Editing a minibinder against a ferritin family protein

The target is a ferritin family protein from unclassified Methanomassiliicoccales.

Target sequence: MSRTIGSGKDELEVLYAAIAIEEFGIEFYHRLEKCVAEEGGKALMRGLARDEAHHRQVILDEVRRITGGKVEQRRVDLTGYGIEPSKVFMSLPTDRCLTIKEEMEVLKVGMEVERRSIDMYASAAKDSIDEEVRGRLLQLVDIERGHLRLLEENEHMLRMEGSWYGYTPILEG

Starting binder: NMSLKELIDYMVKNYDKMSVEEFSKAFKELDKMHKKYISNGQYYSEESIELIDKYFFLSEVYDENKAKAKQ

Folding the sequences together gives this model.
Amino acid sequence: MSRTIGSGKDELEVLYAAIAIEEFGIEFYHRLEKCVAEEGGKALMRGLARDEAHHRQVILDEVRRITGGKVEQRRVDLTGYGIEPSKVFMSLPTDRCLTIKEEMEVLKVGMEVERRSIDMYASAAKDSIDEEVRGRLLQLVDIERGHLRLLEENEHMLRMEGSWYGYTPILEG
Amino acid sequence: NMSLKELIDYMVKNYDKMSVEEFSKAFKELDKMHKKYISNGQYYSEESIELIDKYFFLSEVYDENKAKAKQ
């Protein structure tokens, strides 16, 4: 009998992919914090980076539970999830602040990353056979939807008012 | 030729003994390596958590040095 997508082996691969996505988010938002001049924008990026770090820890705990405490080093190709780290990171300046136009562009990149994370986590949750893994992925979906809304609000404020809305903690379960 | 981890560990150990110019030159090289690391394919290990934290510590030192140089 041939296996279908959603076997137990596929769940572990999903969790490692999720860790890689969260690591991308941590790196992305931390670098943006350095690049954005206004404190409202820095607060947004700092808050999002902290949330992504927490998400990574939650997913890591699930990997440890499933594997009996062994976490492997794995290379994950995020381009299969529509995330292209090389395009994102190589476009960011090293020694200057972003212009407002660039700030709007990186917010749109952040929104796209969050949408792809939501899609990936929701699809993985639907296919998951491990109840705890499914529950964690659904929690991540709710939180990432909150991140998407927050990014959208900040992009709107920046576009309309030239200022940042800032960060609001995501209280989704 | 140092690996990313070796360079990060060296700079964390020695940052307070390096001149501003020495640190700046080393950090610019580190940043190129780190961007390449995060750009080439994401992967997870407990080591990557430590690398992220150490990199951002060194990034803060770099920013502080630039701020002092403008005084």

The structures are computed, and every effect on binding comes from a calculation on the interface rather than an experiment.

The first candidate changed the binder's glutamine 42 to tryptophan and tyrosine 44 to alanine, for a predicted gain. Both positions lie on a strand that hydrogen-bonds to the target's backbone at Arg74 and Val76. Gln42's side chain had leaned only on target Leu78, whereas tryptophan also reached Ala20, Glu23, Phe24, Glu27, Pro85 and Phe89. Ala44 kept tyrosine's contacts with target Tyr16 and Ile19. Filling the largely hydrophobic pocket probably helped, though the edits were not separated. This became the parent.

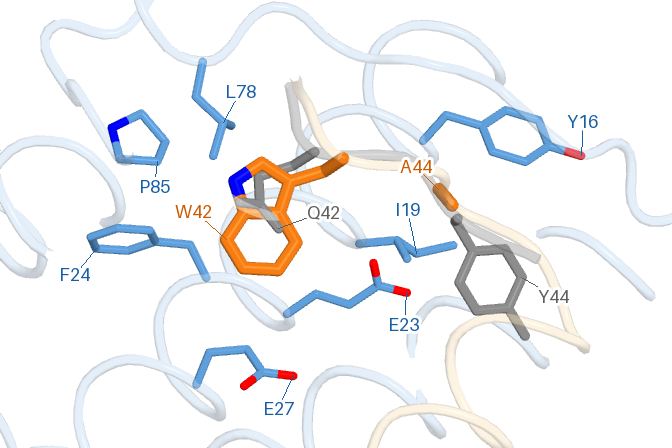
Glutamine 42 to tryptophan and tyrosine 44 to alanine near target Tyr16, Ile19, Phe24 and Leu78, with old side chains gray, new ones orange and the target blue. Each close-up shows one of several predicted models, with close polar atoms joined by dashes; the text goes by what most predictions agree on, which may be fewer bonds.

Changing asparagine 40 to aspartate and phenylalanine 56 to isoleucine left predicted binding about the same. Loop residue 40 still bonded to target Arg75 through its backbone, and Ile56, on the binder's third helix, still met target His30. Neither main contact seemed to require the original side chain. The parent stayed.

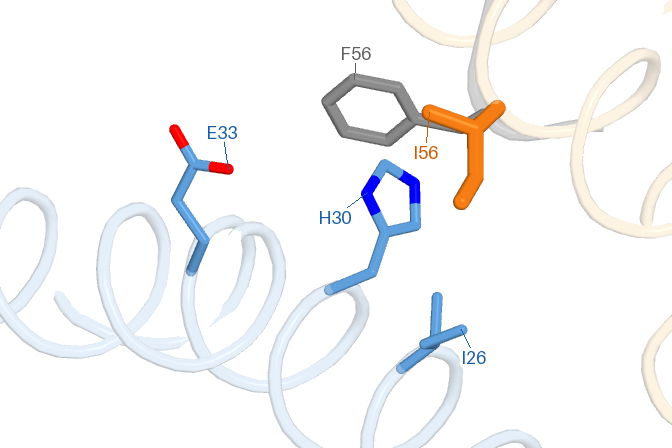
Phenylalanine 56 to isoleucine beside target Ile26, His30 and Glu33.

Alanine 44 to serine with isoleucine 52 to phenylalanine gave a predicted loss, and the binder could not be placed reliably. Serine may suit the hydrophobic surface of target Tyr16 and Ile19 poorly, or phenylalanine may crowd the spot where Ile52 lay against target Glu23.

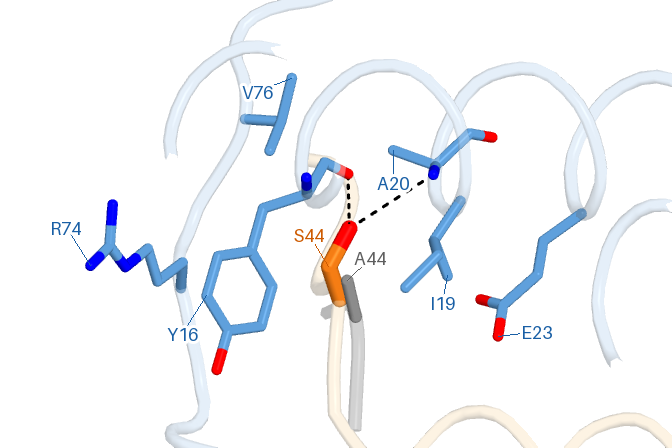
Alanine 44 to serine near target Tyr16, Ile19 and Arg74.

Tryptophan 42 to phenylalanine and tyrosine 43 to threonine together produced a predicted gain. The smaller ring reached the same pocket residues as tryptophan. Thr43 kept the contact with target Gln73 but dropped that with Arg75, and binder Phe56 picked up target Arg31. Threonine favors strands and may have steadied this one, although the contacts do not clearly explain the gain. Both edits entered the parent.

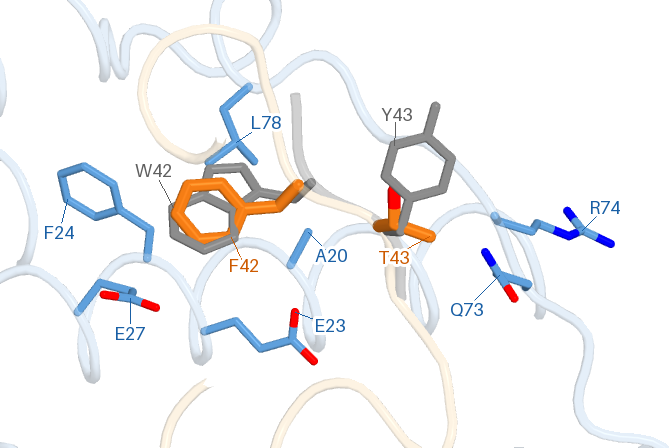
Tryptophan 42 to phenylalanine and tyrosine 43 to threonine among target Phe24, Glu27, Gln73 and Leu78.

The next candidate paired serine 45 to asparagine with lysine 66 to arginine, and the result was a predicted loss. Asn45 kept the loop's contacts with target Arg56 and Gln73, and Arg66 added a hydrogen bond to the backbone of target Asp95. Binder Ile52, however, came away from target Glu23. A new bond at the edge may not have repaid looser central packing.

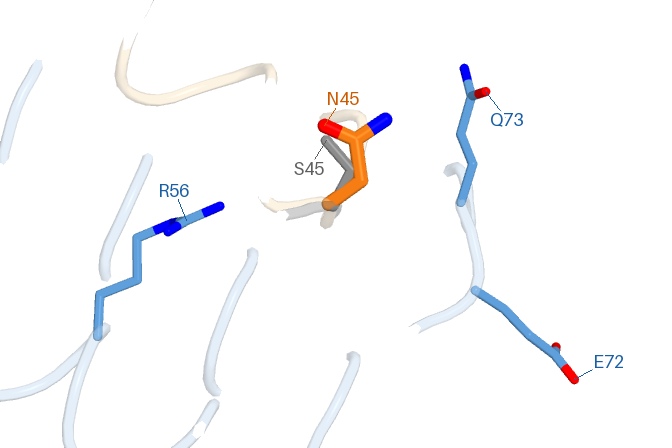
Serine 45 to asparagine near target Arg56, Glu72 and Gln73.

Serine 39 to glycine with serine 48 to asparagine brought a large predicted loss. Ser39 had rested against target Ser86, which glycine only grazed. Ser48, on the third helix, had hydrogen-bonded to both Glu23 and Arg56 of the target, while asparagine held only Glu23. A floppier loop and the broken bridge could both have contributed.

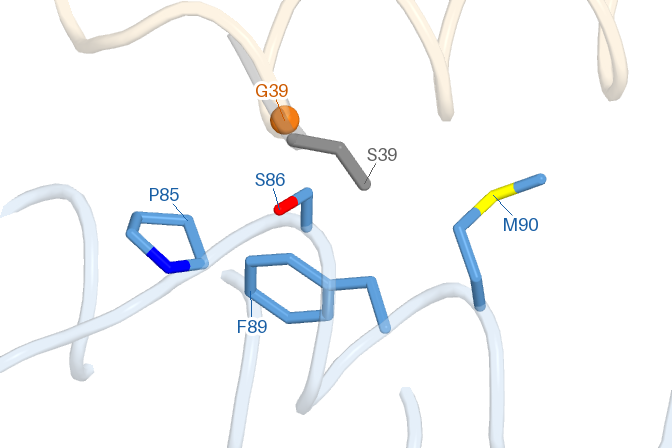
Serine 39 to glycine near target Pro85, Ser86 and Phe89.

Changing isoleucine 49 to methionine and isoleucine 52 to methionine led to a predicted loss. The longer side chains kept their contacts and added target Leu60 and Ile26, respectively. Elsewhere, binder His34 and Phe56 lost hold of target Arg31, and binder Glu46 left target Leu60. The methionines may have shifted the helix, or cost more to immobilize than branched isoleucines.

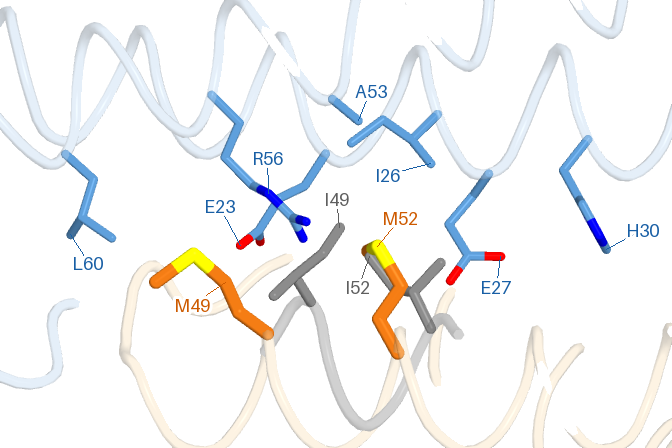
Isoleucine 49 to methionine and isoleucine 52 to methionine near target Glu23, Ile26, Arg56 and Leu60.

Glutamate 46 to aspartate plus tyrosine 55 to glutamine came out as a large predicted loss, with no dependable model of the complex. In the parent, loop residue Glu46 lay along target Leu60 and Val71 and formed a salt bridge with Arg64, while Tyr55 hydrogen-bonded to target Arg31. Both replacements were shorter and may have fallen short of those partners.

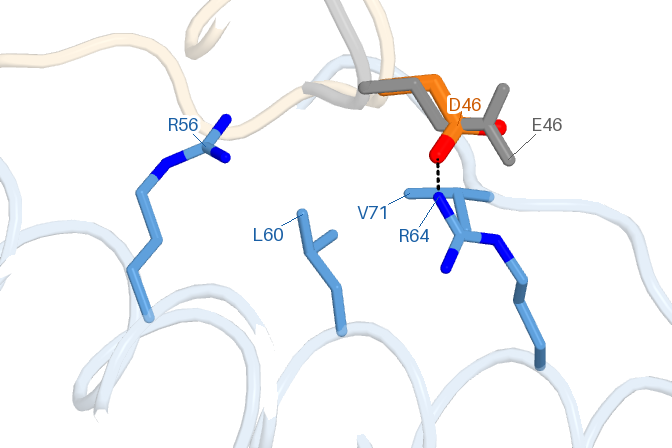
Glutamate 46 to aspartate among target Arg56, Leu60, Arg64 and Val71.

For serine 39 to proline with phenylalanine 42 to tyrosine, the calculation gave a large predicted loss. The binder's position became uncertain. Proline restricts the backbone and could have distorted the loop beside target Ser86, while tyrosine brought a hydroxyl to the pocket. This pair alone could not show which mattered.

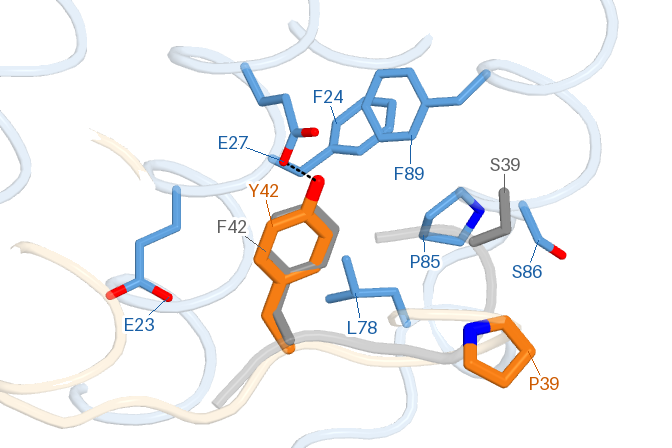
Serine 39 to proline and phenylalanine 42 to tyrosine near target Phe24, Glu27, Ser86 and Phe89.

Glutamate 46 to aspartate, this time with glutamate 60 to arginine, gave a predicted loss. Asp46 kept the salt bridge to target Arg64 but lost the contacts with Leu60 and Val71 and the backbone bond to Arg56, suggesting that glutamate's length matters beyond its charge. On the third helix, Glu60 had paired with target Lys34. Arginine, sharing that lysine's charge, found no stable partner.

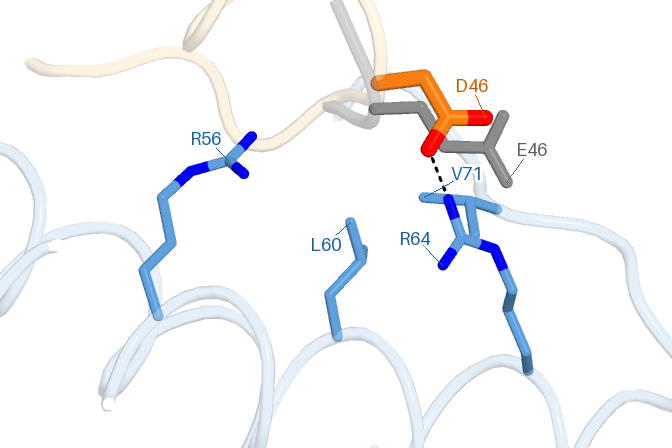
Glutamate 46 to aspartate beside target Leu60, Arg64 and Val71.

A candidate carrying phenylalanine 42 to isoleucine and serine 59 to glutamine showed a predicted loss. Ile42 kept the backbone pairing but no longer reached target Glu27, Pro85 or Phe89. Gln59 made fuller contact with target Lys34 than serine had. Hydrophobicity alone seemed insufficient in a pocket that a ring could span.

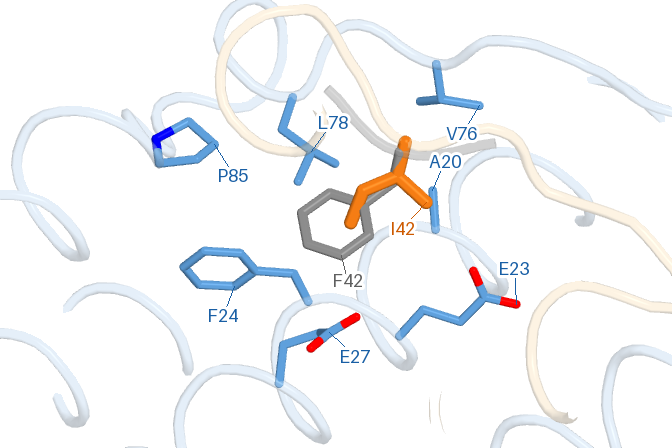
Phenylalanine 42 to isoleucine among target Phe24, Glu27, Leu78 and Pro85.

Serine 48 to tyrosine and phenylalanine 56 to serine caused a large predicted loss and left the binding arrangement unresolved. Tyrosine was probably too bulky for serine's place between target Glu23 and Arg56. The other edit removed the ring that had covered target Glu27, His30 and Arg31.

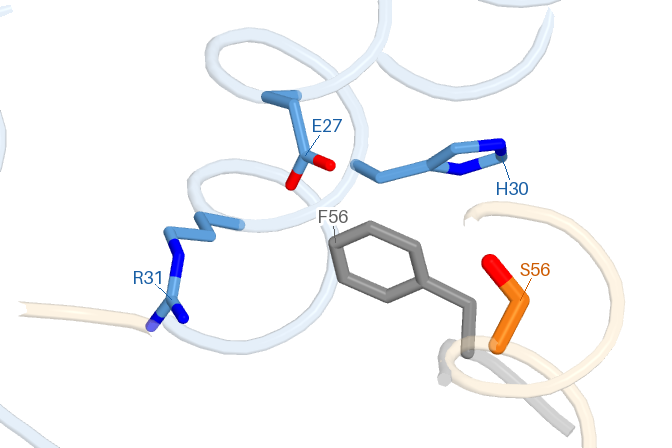
Phenylalanine 56 to serine, overlaid on the parent's pose, beside target Glu27, His30 and Arg31.

With serine 39 to alanine and isoleucine 49 to glutamate, the predicted loss was large. No trustworthy complex emerged. Alanine removed a hydroxyl next to target Ser86. Glutamate might look like a partner for target Arg56, but Ile49 had made a nonpolar contact with that residue, and burying a charge there may have been costly.

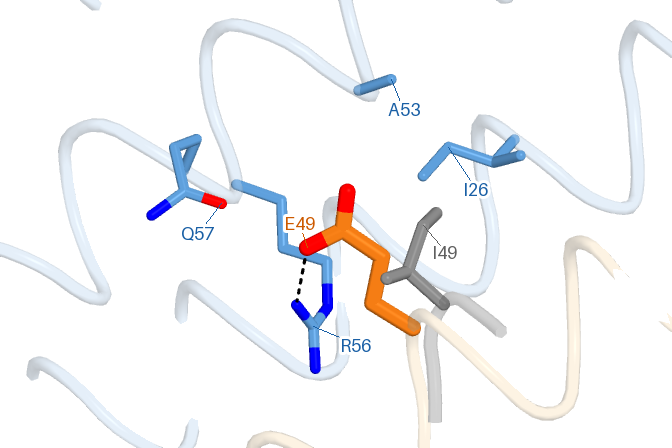
Isoleucine 49 to glutamate near target Ile26, Ala53 and Arg56.

Serine 48 to threonine with phenylalanine 56 to histidine resulted in a predicted loss. Thr48 kept neither of serine's hydrogen bonds and only brushed target Glu23, perhaps because its extra methyl got in the way. His56 retained target His30 but not Glu27 or Arg31. A new salt bridge from binder Asp53 to target Arg56 evidently did not compensate.

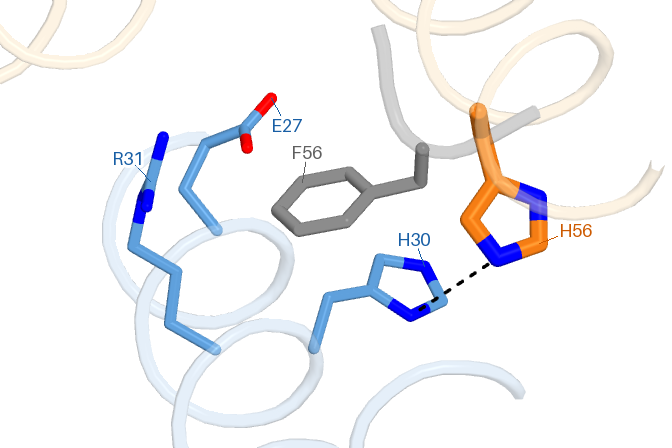
Phenylalanine 56 to histidine beside target Glu27, His30 and Arg31.

Changing lysine 35 to glutamate and serine 59 to tryptophan yielded a predicted loss. Lys35, on the binder's second helix, had lain against target Arg31 despite their like charges and had hydrogen-bonded to Thr94. Glutamate kept neither contact and formed no salt bridge. Trp59 spread over target Arg31, Lys34 and Thr94, but that surface may not have replaced what the lysine provided.

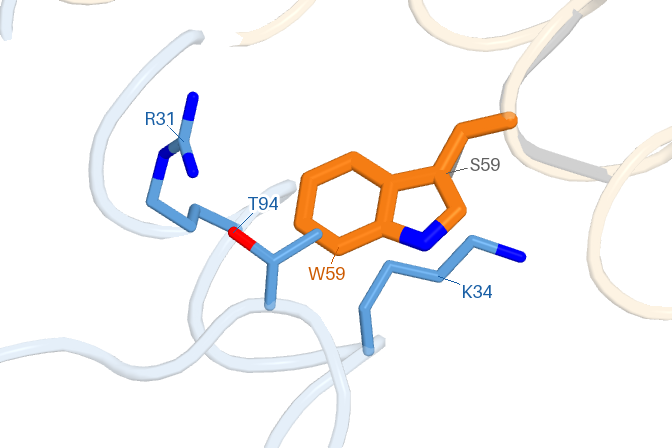
Serine 59 to tryptophan against target Arg31, Lys34 and Thr94.

Phenylalanine 42 to aspartate with alanine 44 to leucine produced a large predicted loss, with no reliable placement of the binder. Aspartate swapped the pocket's ring for a negative charge close to target Glu23 and Glu27, a likely penalty. Leucine's part was unclear, since the starting design had accommodated a larger tyrosine there.

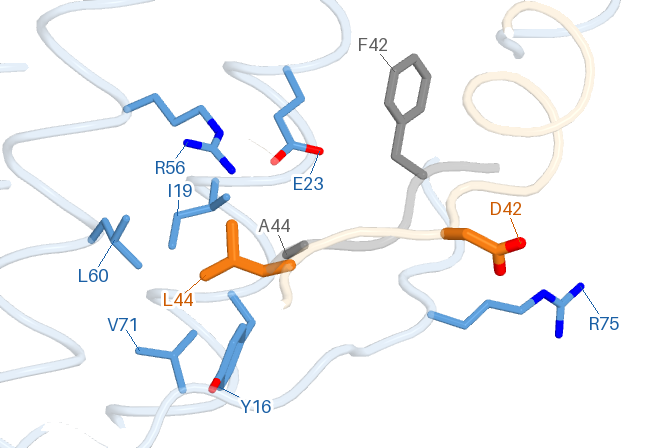
Phenylalanine 42 to aspartate and alanine 44 to leucine near target Tyr16, Ile19 and Glu23.

Phenylalanine 42 to tyrosine, now with glutamate 60 to asparagine, gave a large predicted gain. Tyr42 kept most of the pocket contacts, giving up target Phe89, and added a hydrogen bond to Glu27. Asn60 replaced the salt bridge to target Lys34 with a hydrogen bond. The binder's loop also gained bonds, from Ser39's backbone to target Ser86 and from Asn40 to target Arg75 and Asp77. Neither edit can take sole credit, but tyrosine's fit here points to proline as the likelier problem in their earlier pairing. This candidate became the parent.

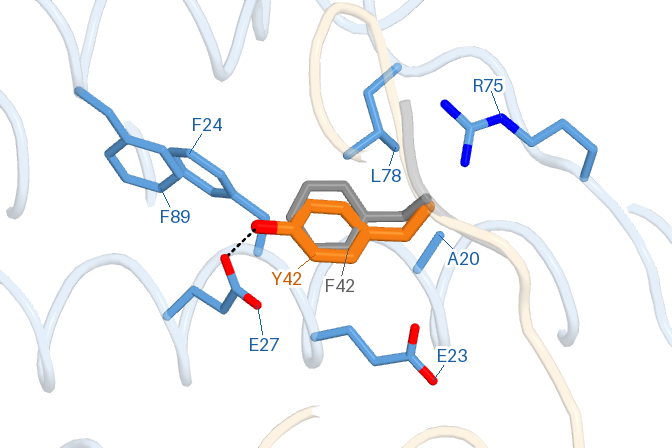
Phenylalanine 42 to tyrosine among target Phe24, Glu27, Leu78 and Phe89.

That candidate was the best overall, with a confidently modelled interface and a large predicted gain over the start. It carried glutamine 42 to tyrosine, tyrosine 43 to threonine, tyrosine 44 to alanine and glutamate 60 to asparagine.

Final binder: NMSLKELIDYMVKNYDKMSVEEFSKAFKELDKMHKKYISNGYTASEESIELIDKYFFLSNVYDENKAKAKQ

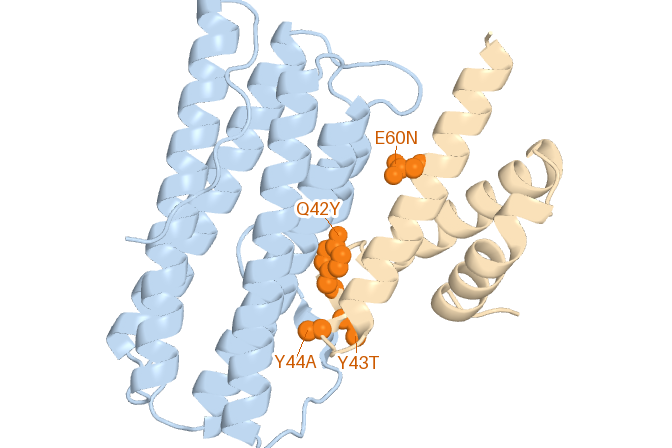
The final complex, with the target pale blue, the binder pale orange and the side chains that differ from the start as orange spheres.

For this target, the predictions favor a binder strand paired with the target's Arg74 and Val76, with an aromatic ring at binder position 42 filling the pocket around target Ala20, Phe24, Leu78 and Pro85. Tyrosine there can also bond to target Glu27. Threonine and alanine suffice at binder positions 43 and 44.

Around that strand, they favor keeping binder Ser39 beside target Ser86, a full-length Glu46 reaching target Arg64, and a small Ser48 bridging target Glu23 and Arg56. The third helix did best with isoleucines at 49 and 52, a hydrophobic residue at 56 against target His30, and polar or acidic partners for target Lys34 at 59, 60 and 63.

Because the edits came in pairs, the cautions are inferences. The predictions argue against a short or charged side chain at binder position 42, replacing Ser39 or Ser48, shortening Glu46, an acid at 49, a positive charge facing target Lys34, and adding peripheral contacts at the expense of central ones.